Engineer: The target is an HNH endonuclease from Bacteroidota, and the binder is a nanobody. Both chains are numbered sequentially from their first residue.

Target: MDKEDSYRKLLFDKRWLEKKARIIQRDNCQCKICGSNWHLVVHHKQYHVHKNSGKKFLPWEYDDKYLVTLCESCHKKGHDLYDIPVKFI
Starting nanobody: QVQLVETGGGLVQAGGSLRLSCAASGNTSGIDIMGWYRQAPGKQRELVAAITRGGDTVYADSVQGRFTISRDNAKNAVYLQMNSLTPEDTAVYFCNAQKPLEWDRESGVFYWGQGTQVTVSS

The two are predicted to dock like this:
């Protein structure tokens, strides 16, 4: 299935590629919930929305403290079991 | 599981060239982005180059024009041609692969190789 170029551009943006790698290294290449070193994903603890435009922050626009390394399973559980907070800034 | 195996590292004199190779094996379905990162002792792991399945590329500013990334989609392999090497290029080079998550398209699942040492002597 073809995907919109816009979200692939987010995944491939140099700023996001660099930030994801830095967060995973900060977290010792391990899920911070279960300790797994497989299937690692960078998880946003909350989402921010620009007050003036109503658009979500781009994934790399968050301070590192709002990002954490999780394995895919824990990342999915976080989204399935909890509403991720949204803040307007 | 996805396994990444790097080859091609070694010792080379400044001005020389090396070519790194990495092959992905295991559950490789859905890998979109492949690339290379490097880490010198005491430093953060940094992006060197990345390439999409469609052939789009990005490079760190410090390697632009000297390094070339390419891939072979049929082999799930990625390559890094490194020319005009300097001592500042000395690092462990890590192969990277990423699968997008369909339910969370801003995220990607990261896979790393074990790394291959590149040492550039002056």
């Amino acid at each position: 299935m073809d995907k919109e170029d816009s979200y692939r551009k987010l995944l491939f943006d140099k700023r996001w590629l660099e930030k994801k790698a830095r967060i995973i290294q900060r977290d010792n290449c391990q899920c911070k919930i279960c300790g797994s070193n497989w299937h690692l994903v960078v998880h946003h603890k909350q989402y921010h929305v620009h007050k003036n435009s109503g658009k979500k922050f781009l994934p790399w626009e968050y301070d590192d403290k709002y990002l954490v390394t999780l394995c895919e399973s824990c990342h999915k559980k976080g989204h399935d079991l909890y509403d991720i907070p949204v803040k307007f800034i | 599981q996805v396994q990444l195996v790097e080859t091609g590292g070694g010792l080379v004199q400044a001005g020389g060239s090396l070519r790194l190779s990495c092959a992905a094996s295991g559950n490789t379905s859905g890998i979109d982005i492949m690339g290379w990162y490097r880490q010198a002792p005491g430093k953060q792991r940094e992006l060197v180059a990345a390439i999409t399945r469609g052939g789009d590329t990005v490079y760190a500013d410090s390697v632009q024009g000297r390094f070339t990334i390419s891939r072979d989609n049929a082999k799930n392999a990625v390559y890094l041609q490194m020319n005009s090497l300097t001592p500042e290029d000395t690092a462990v080079y890590f192969c990277n692969a990423q699968k997008p998550l369909e339910w969370d398209r801003e995220s990607g699942v990261f896979y790393w190789g074990q790394g291959t040492q590149v040492t550039v002597s002056s």

Analyst: The structures here are computed, and every effect on binding comes from a structure prediction model's own assessment of the interface, not from measurement.

Engineer: The first candidate carries four swaps, I51F/P100T/L101V/S107Q, one in CDR2 and three in CDR3. How does it compare with the starting design?

Analyst: It is predicted to bind worse, so the starting design remains the incumbent. The binder's L101 rests on V41 and E72 of the target, and V101 only grazes them, perhaps because valine is shorter. Q107 does gain a hydrogen bond to the backbone of target V42 and contact with H75. F51 touches F12 as lightly as I51 did, and T100 has only a faint contact. Elsewhere, binder Q1 loses its contact with W38, and the E106 backbone loses its hydrogen bond to W16. With four swaps together, no single one can be blamed.

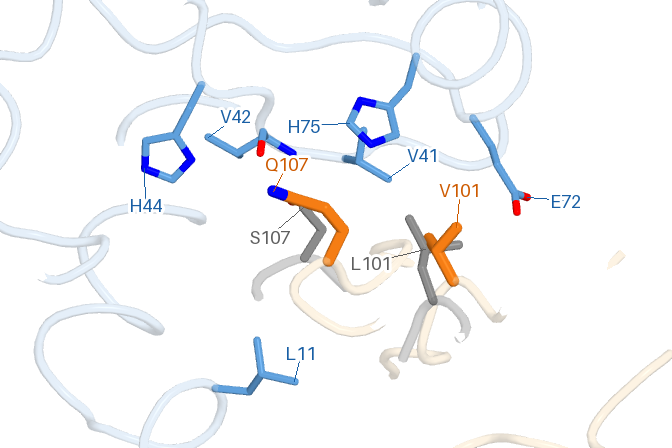
L101V and S107Q near target residues V41, E72 and H75 (old side chains gray, new ones orange, target blue). These views use one predicted model apiece and draw its polar contacts as dashes; the text counts only contacts that most of the models share.

Engineer: Next is I33T/Q98F, one swap in CDR1 and one in CDR3. What happens?

Analyst: This one also comes out behind in the prediction, and the incumbent stays. Binder I33 covers L11 and F12 of the target; T33 keeps only F12. Q98 hydrogen-bonds to K20, whereas F98 gives that up and lies against L11. A likely reason is that phenylalanine cannot replace the polar partner K20 had. The binder's D32 also loses its salt bridge with R8. The two swaps are not separated here.

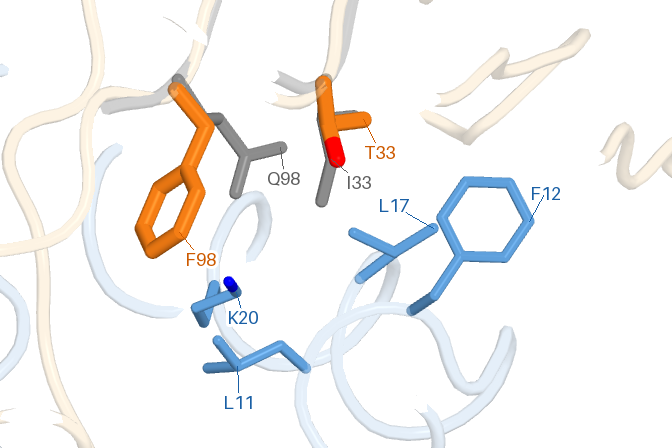
I33T and Q98F beside target residues L11, F12 and K20.

Engineer: What about A50M/V58M, a pair of swaps in CDR2?

Analyst: The pair is predicted to be strongly deleterious. In the incumbent, A50 and V58 both sit against target F12. With two methionines, the model no longer places the complex with any confidence, so there are no new contacts worth reading. One inference is crowding: both side chains grow at a spot filled by small ones. The incumbent is unchanged.

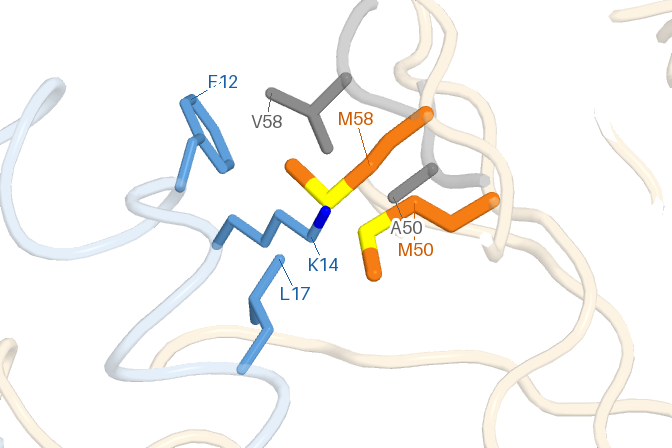
A50M and V58M around target residue F12.

Engineer: Back to CDR3 for V109Y/Y111F. Better or worse?

Analyst: Worse, according to the prediction, so neither swap is kept. Yet Y109 gains contacts: it holds on to H39 and V41 of the target and adds packing and a hydrogen bond at E72. F111 still lies on H39 but loses the hydrogen bond Y111 made there. Binder L101 also loses its contact with E72, possibly because the larger Y109 competes for the same space.

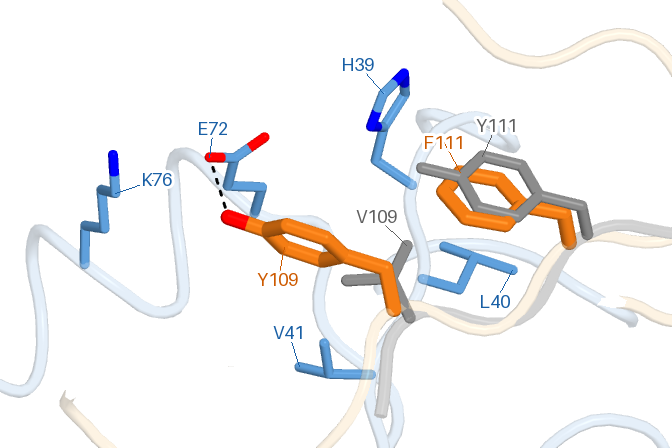
V109Y and Y111F near target residues H39, V41 and E72.

Engineer: Now a single swap in CDR2, T52R.

Analyst: It is predicted to be neutral, and the incumbent holds. T52 rests on target F12. R52 keeps that contact and reaches R8 as well, but R8 carries the same positive charge. The extra contact and the like charges may roughly cancel.

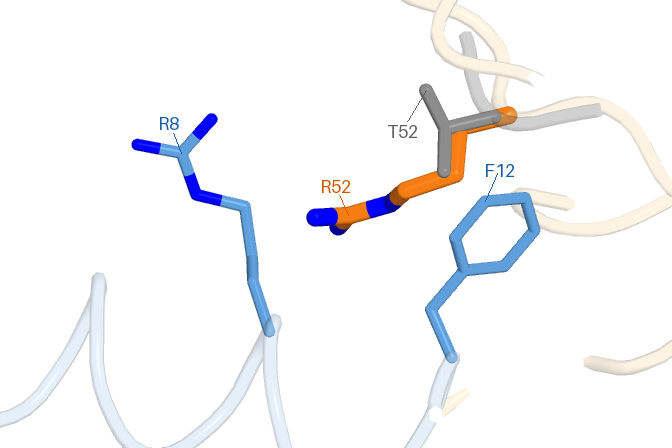
T52R next to target residues R8 and F12.

Engineer: Another single swap, this time in CDR3: W103Y. Does the change of aromatic ring matter?

Analyst: Hardly; the candidate is predicted to bind about as well as the incumbent, which stays. W103 lies across H75, K76 and H79 of the target. Y103 covers the same three and adds a hydrogen bond to H75, which its hydroxyl makes possible. Neighbouring D104 gains contacts with H75 and H79, while Q1 loses its packing on W38. Those gains and losses may offset each other.

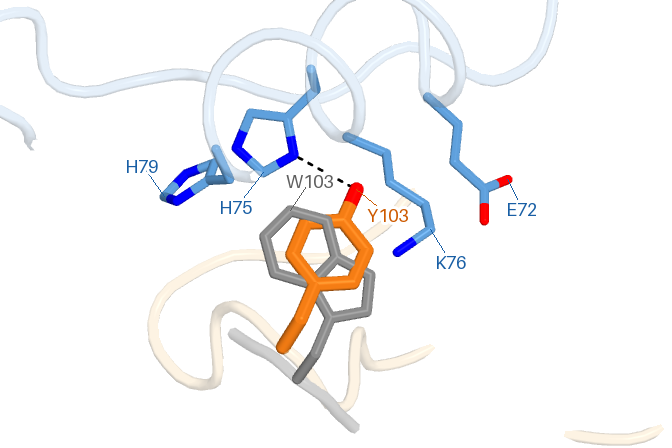
W103Y over target residues H75, K76 and H79.

Engineer: Then Y111F by itself, without the change at 109.

Analyst: No real difference is predicted, and the incumbent keeps its place. F111 stays packed on target H39 and loses only the hydrogen bond to it, so that bond seems to be worth little here. This also sheds light on V109Y/Y111F: since Y111F alone is neutral, the predicted loss in that pair more likely traces to V109Y, or to the two acting together.

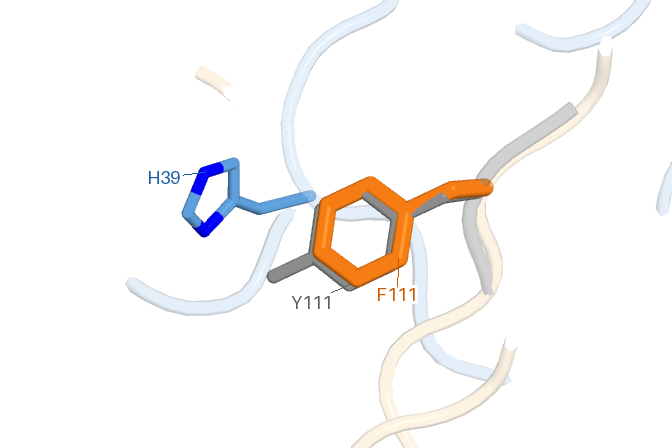
Y111F against target residue H39.

Engineer: The next candidate is broader: D56Y/Y59R in CDR2 with L101F/S107F in CDR3.

Analyst: It is predicted to weaken binding by a wide margin, and none of it is carried forward. The incumbent has Y59's backbone hydrogen-bonded to K14 and L101 resting on V41 and E72, while D56 and S107 touch the target only lightly. In the candidate, the model cannot settle on a trustworthy placement, so the new side chains cannot be read. Three added aromatic rings may be too much bulk, but the swaps are not separable.

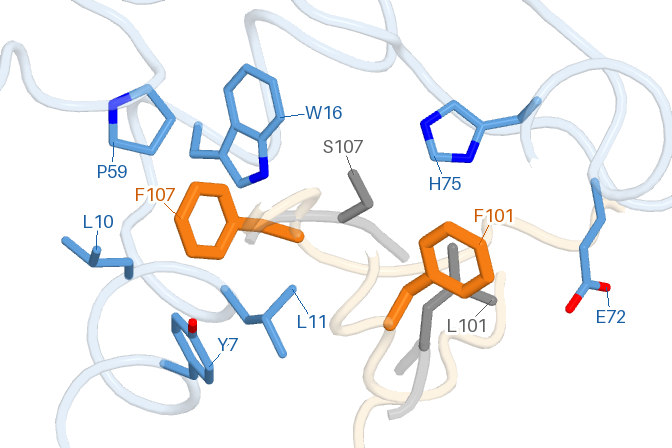
L101F and S107F in the region of target residues L11, E72 and H75.

Engineer: W103Y returns, now joined by a CDR2 swap: D56S/W103Y.

Analyst: The prediction calls it a tie, so the incumbent stands. S56 brushes F12 of the target just as lightly as D56 did, which fits a position with little influence in this pairing. Y103 again covers H75, K76 and H79 and hydrogen-bonds to H75, and D104 again hydrogen-bonds to H79. The result matches that of W103Y alone.

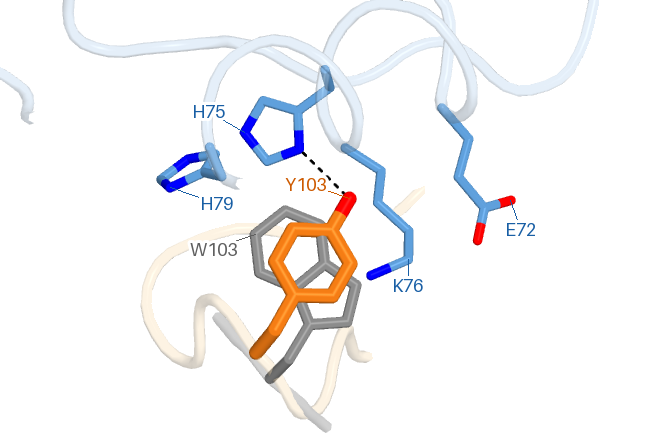
W103Y, from the candidate D56S/W103Y, near target residues H75, K76 and H79.

Engineer: What does R105P do, on its own in CDR3?

Analyst: It is predicted to be neutral as well, with no change of incumbent. R105 packs on target Y7 but sits near K3, another positive charge. P105 keeps the Y7 contact and removes the like charge. That relief does not show up as a gain, so the repulsion is probably minor.

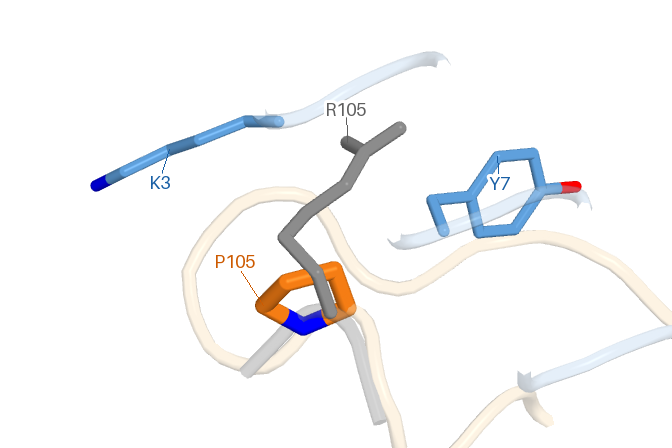
R105P near target residues K3 and Y7.

Engineer: Four swaps again: D56E/K99R/W103Y/R105P.

Analyst: This candidate comes out ahead in the prediction and becomes the new incumbent, with all four swaps carried forward. R99 forms a salt bridge with target E72, where K99 had no steady contact. E56 now packs on F12. Y103 keeps its place over H75, K76 and H79, with hydrogen bonds to H75 and to the backbone of K76, and P105 stays on Y7. P100 also gains contact with L11. W103Y and R105P were each neutral alone, so the gain may come from E56, R99 or the combination; the contacts do not say which.

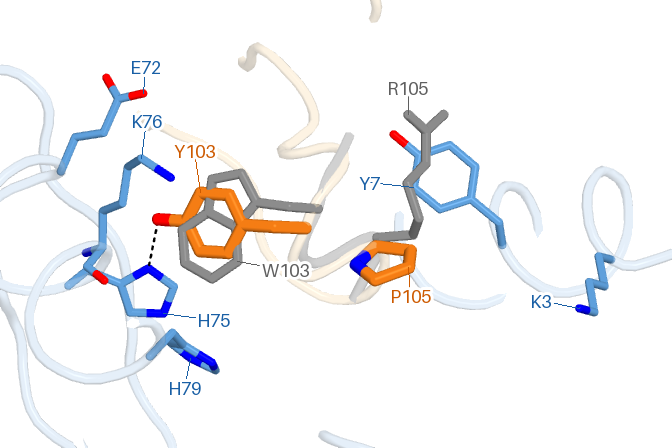
W103Y and R105P near target residues Y7, H75, K76 and H79.

Engineer: On that new incumbent, I51V/L101F changes one residue in CDR2 and one in CDR3.

Analyst: The pair is predicted to be deleterious, so the incumbent stays. V51 grazes target F12 just as I51 does. F101 keeps V41 and E72 and adds H75, yet binder V109 loses its own contact with V41. The bulkier ring may be displacing its neighbour, though the pairing leaves that uncertain.

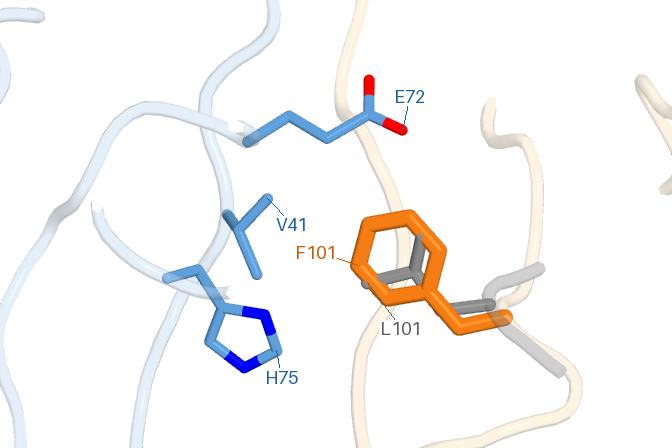
L101F near target residues V41, E72 and H75.

Engineer: A single swap in CDR3 follows, G108T.

Analyst: It is predicted to strengthen binding, and here the credit belongs to one swap. G108T joins the incumbent. Glycine, with no side chain, only skims the target at this position; T108 packs on L11 and hydrogen-bonds to K20. Y111 also gains a hydrogen bond to H39. There are costs, as the E106 backbone loses its bond to W16 and V109 its contact with V41, but the new side chain apparently outweighs them.

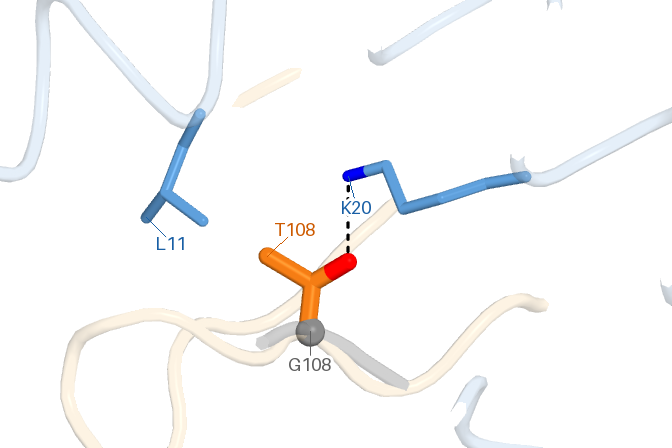
G108T with target residues L11 and K20.

Engineer: T52R was tried on the starting design. Does it behave differently on this incumbent?

Analyst: No, it is again predicted to make no real difference, and T52 is retained. R52 packs on R8 and F12 of the target and this time also hydrogen-bonds to the backbone of R8. Against that, the like charge remains and P100 loses its contact with L11. As before, gains and costs seem to balance.

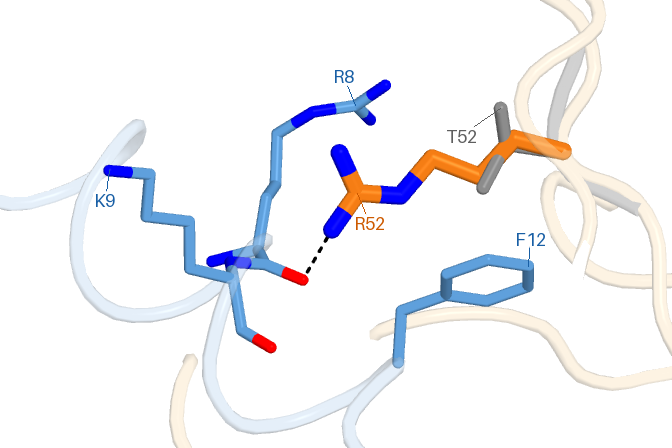
T52R near target residues R8 and F12, on the later incumbent.

Engineer: Next, D32E/E106F, with one swap in CDR1 and one in CDR3.

Analyst: It is predicted to be on a par with the incumbent, so neither swap is adopted. E106 packs on target Y7 and forms a salt bridge with K56. F106 gives up that charge pairing for greasy contact with L10 and P59, and its backbone hydrogen-bonds to W16. D32 only grazes R8, and E32 has no steady contact. Y111 also loses its hydrogen bond to H39. Trading a salt bridge for nonpolar contact may come out even, but D32E clouds the reading.

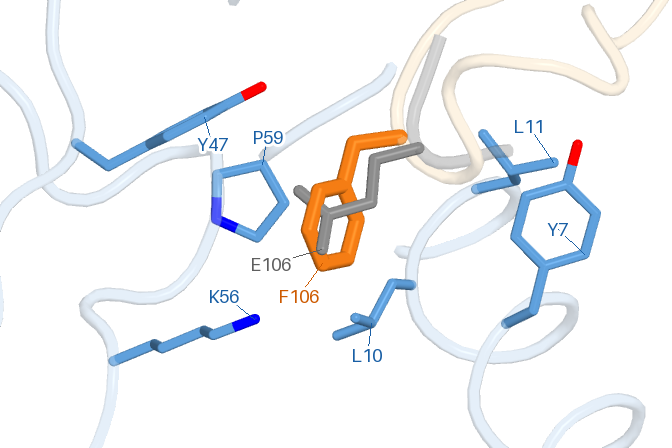
E106F near target residues Y7, L10, K56 and P59.

Engineer: What if the arginine at 99 goes, with R99S?

Analyst: The candidate is predicted to bind worse, and R99 stays. S99 has no steady contact with the target, so the salt bridge to E72 is gone; a short, uncharged side chain cannot replace it. P100's contact with L11 and Y111's hydrogen bond to H39 disappear too. As a single swap, this suggests that R99 matters in the present incumbent.

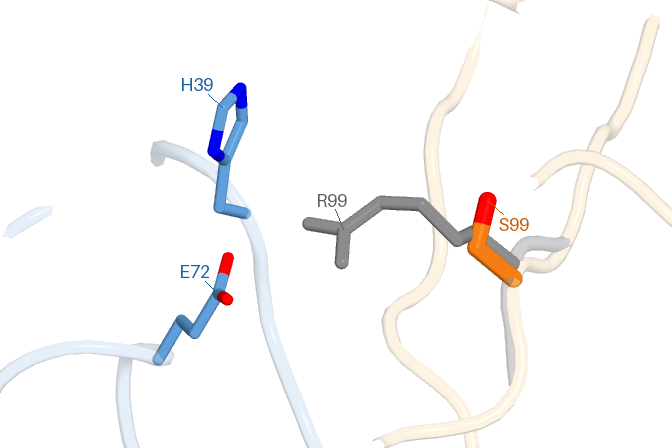
R99S near target residue E72.

Engineer: E106F comes back with a different partner in CDR3: E106F/S107A.

Analyst: The pair is predicted to be beneficial, and both swaps enter the incumbent. F106 replaces the contact with Y7 and the salt bridge to K56 with packing on H44, Y47 and P59 of the target, plus a backbone hydrogen bond to W16. A107 touches the target as lightly as S107 did. V109 regains V41, while Y111 loses its hydrogen bond to H39. Nonpolar and aromatic contact probably helps, but E106F was neutral beside D32E, and S107A is untested alone, so the credit stays shared.

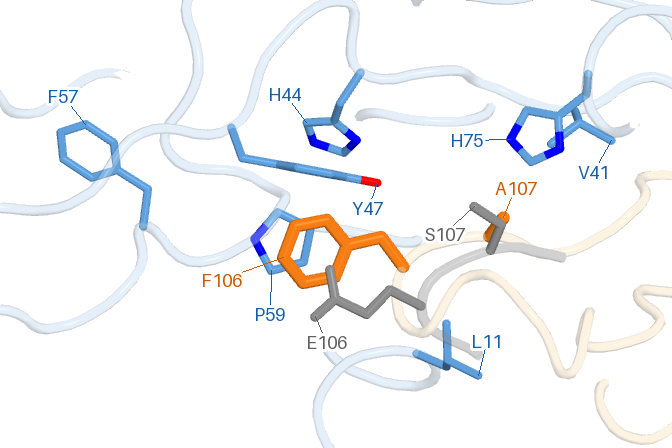
E106F and S107A near target residues H44, Y47 and P59.

Engineer: Which design is best overall?

Analyst: This last incumbent, which is predicted to bind far better than the starting design. It carries D56E, K99R, W103Y, R105P, E106F, S107A and G108T.

Final nanobody: QVQLVETGGGLVQAGGSLRLSCAASGNTSGIDIMGWYRQAPGKQRELVAAITRGGETVYADSVQGRFTISRDNAKNAVYLQMNSLTPEDTAVYFCNAQRPLEYDPFATVFYWGQGTQVTVSS

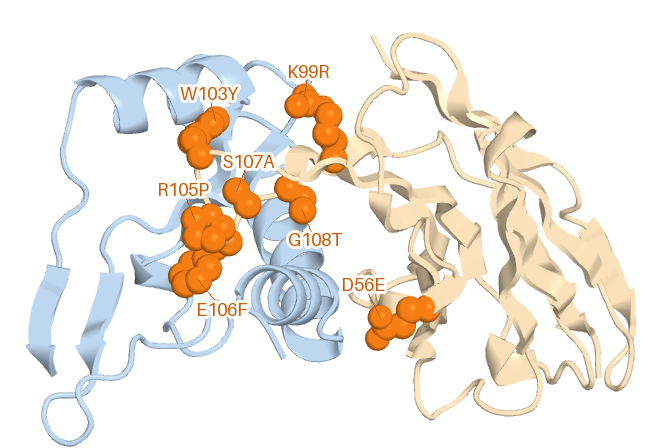
The whole final complex, target pale blue and binder pale orange, with the side chains that differ from the start as orange spheres.

Engineer: So what does this target want from a binder?

Analyst: The predictions favor a CDR3 that matches each patch of the target with its own chemistry. Position 103 wants an aromatic ring over H75, K76 and H79; tryptophan and tyrosine do about equally well. Position 99 wants a positive charge facing E72, since losing R99 is predicted to hurt. Position 108 wants a small side chain that can both pack on L11 and hydrogen-bond to K20, as threonine does and glycine cannot. Phenylalanine at 106 suits the patch formed by H44, Y47 and P59, though its benefit appears only alongside A107.

Engineer: And where is restraint wiser?

Analyst: At 101, leucine looks like the right size: valine and phenylalanine both appear only in losing candidates, always with other swaps. At 109, valine is favored over tyrosine. In CDR2, the surface around F12 favors small residues at 50 and 58, and the methionine pair is the clearest warning against bulk. Keeping I33 and Q98 is also sensible, though they were only changed together.

Some positions are forgiving. T52 can become arginine, Y111 can become phenylalanine and R105 can become proline with little predicted effect. The framework contacts, such as Y37 and L47 on L17, Q39 and R45 with Q25, and D61 with K14, persist in the final design but were never varied, so their importance remains untested.

The broader lesson is that more contacts do not guarantee a better prediction. Y109 and F101 both reach more of the target, yet their candidates fall behind. What the predictions favor is a side chain that suits its patch without costing its neighbours theirs.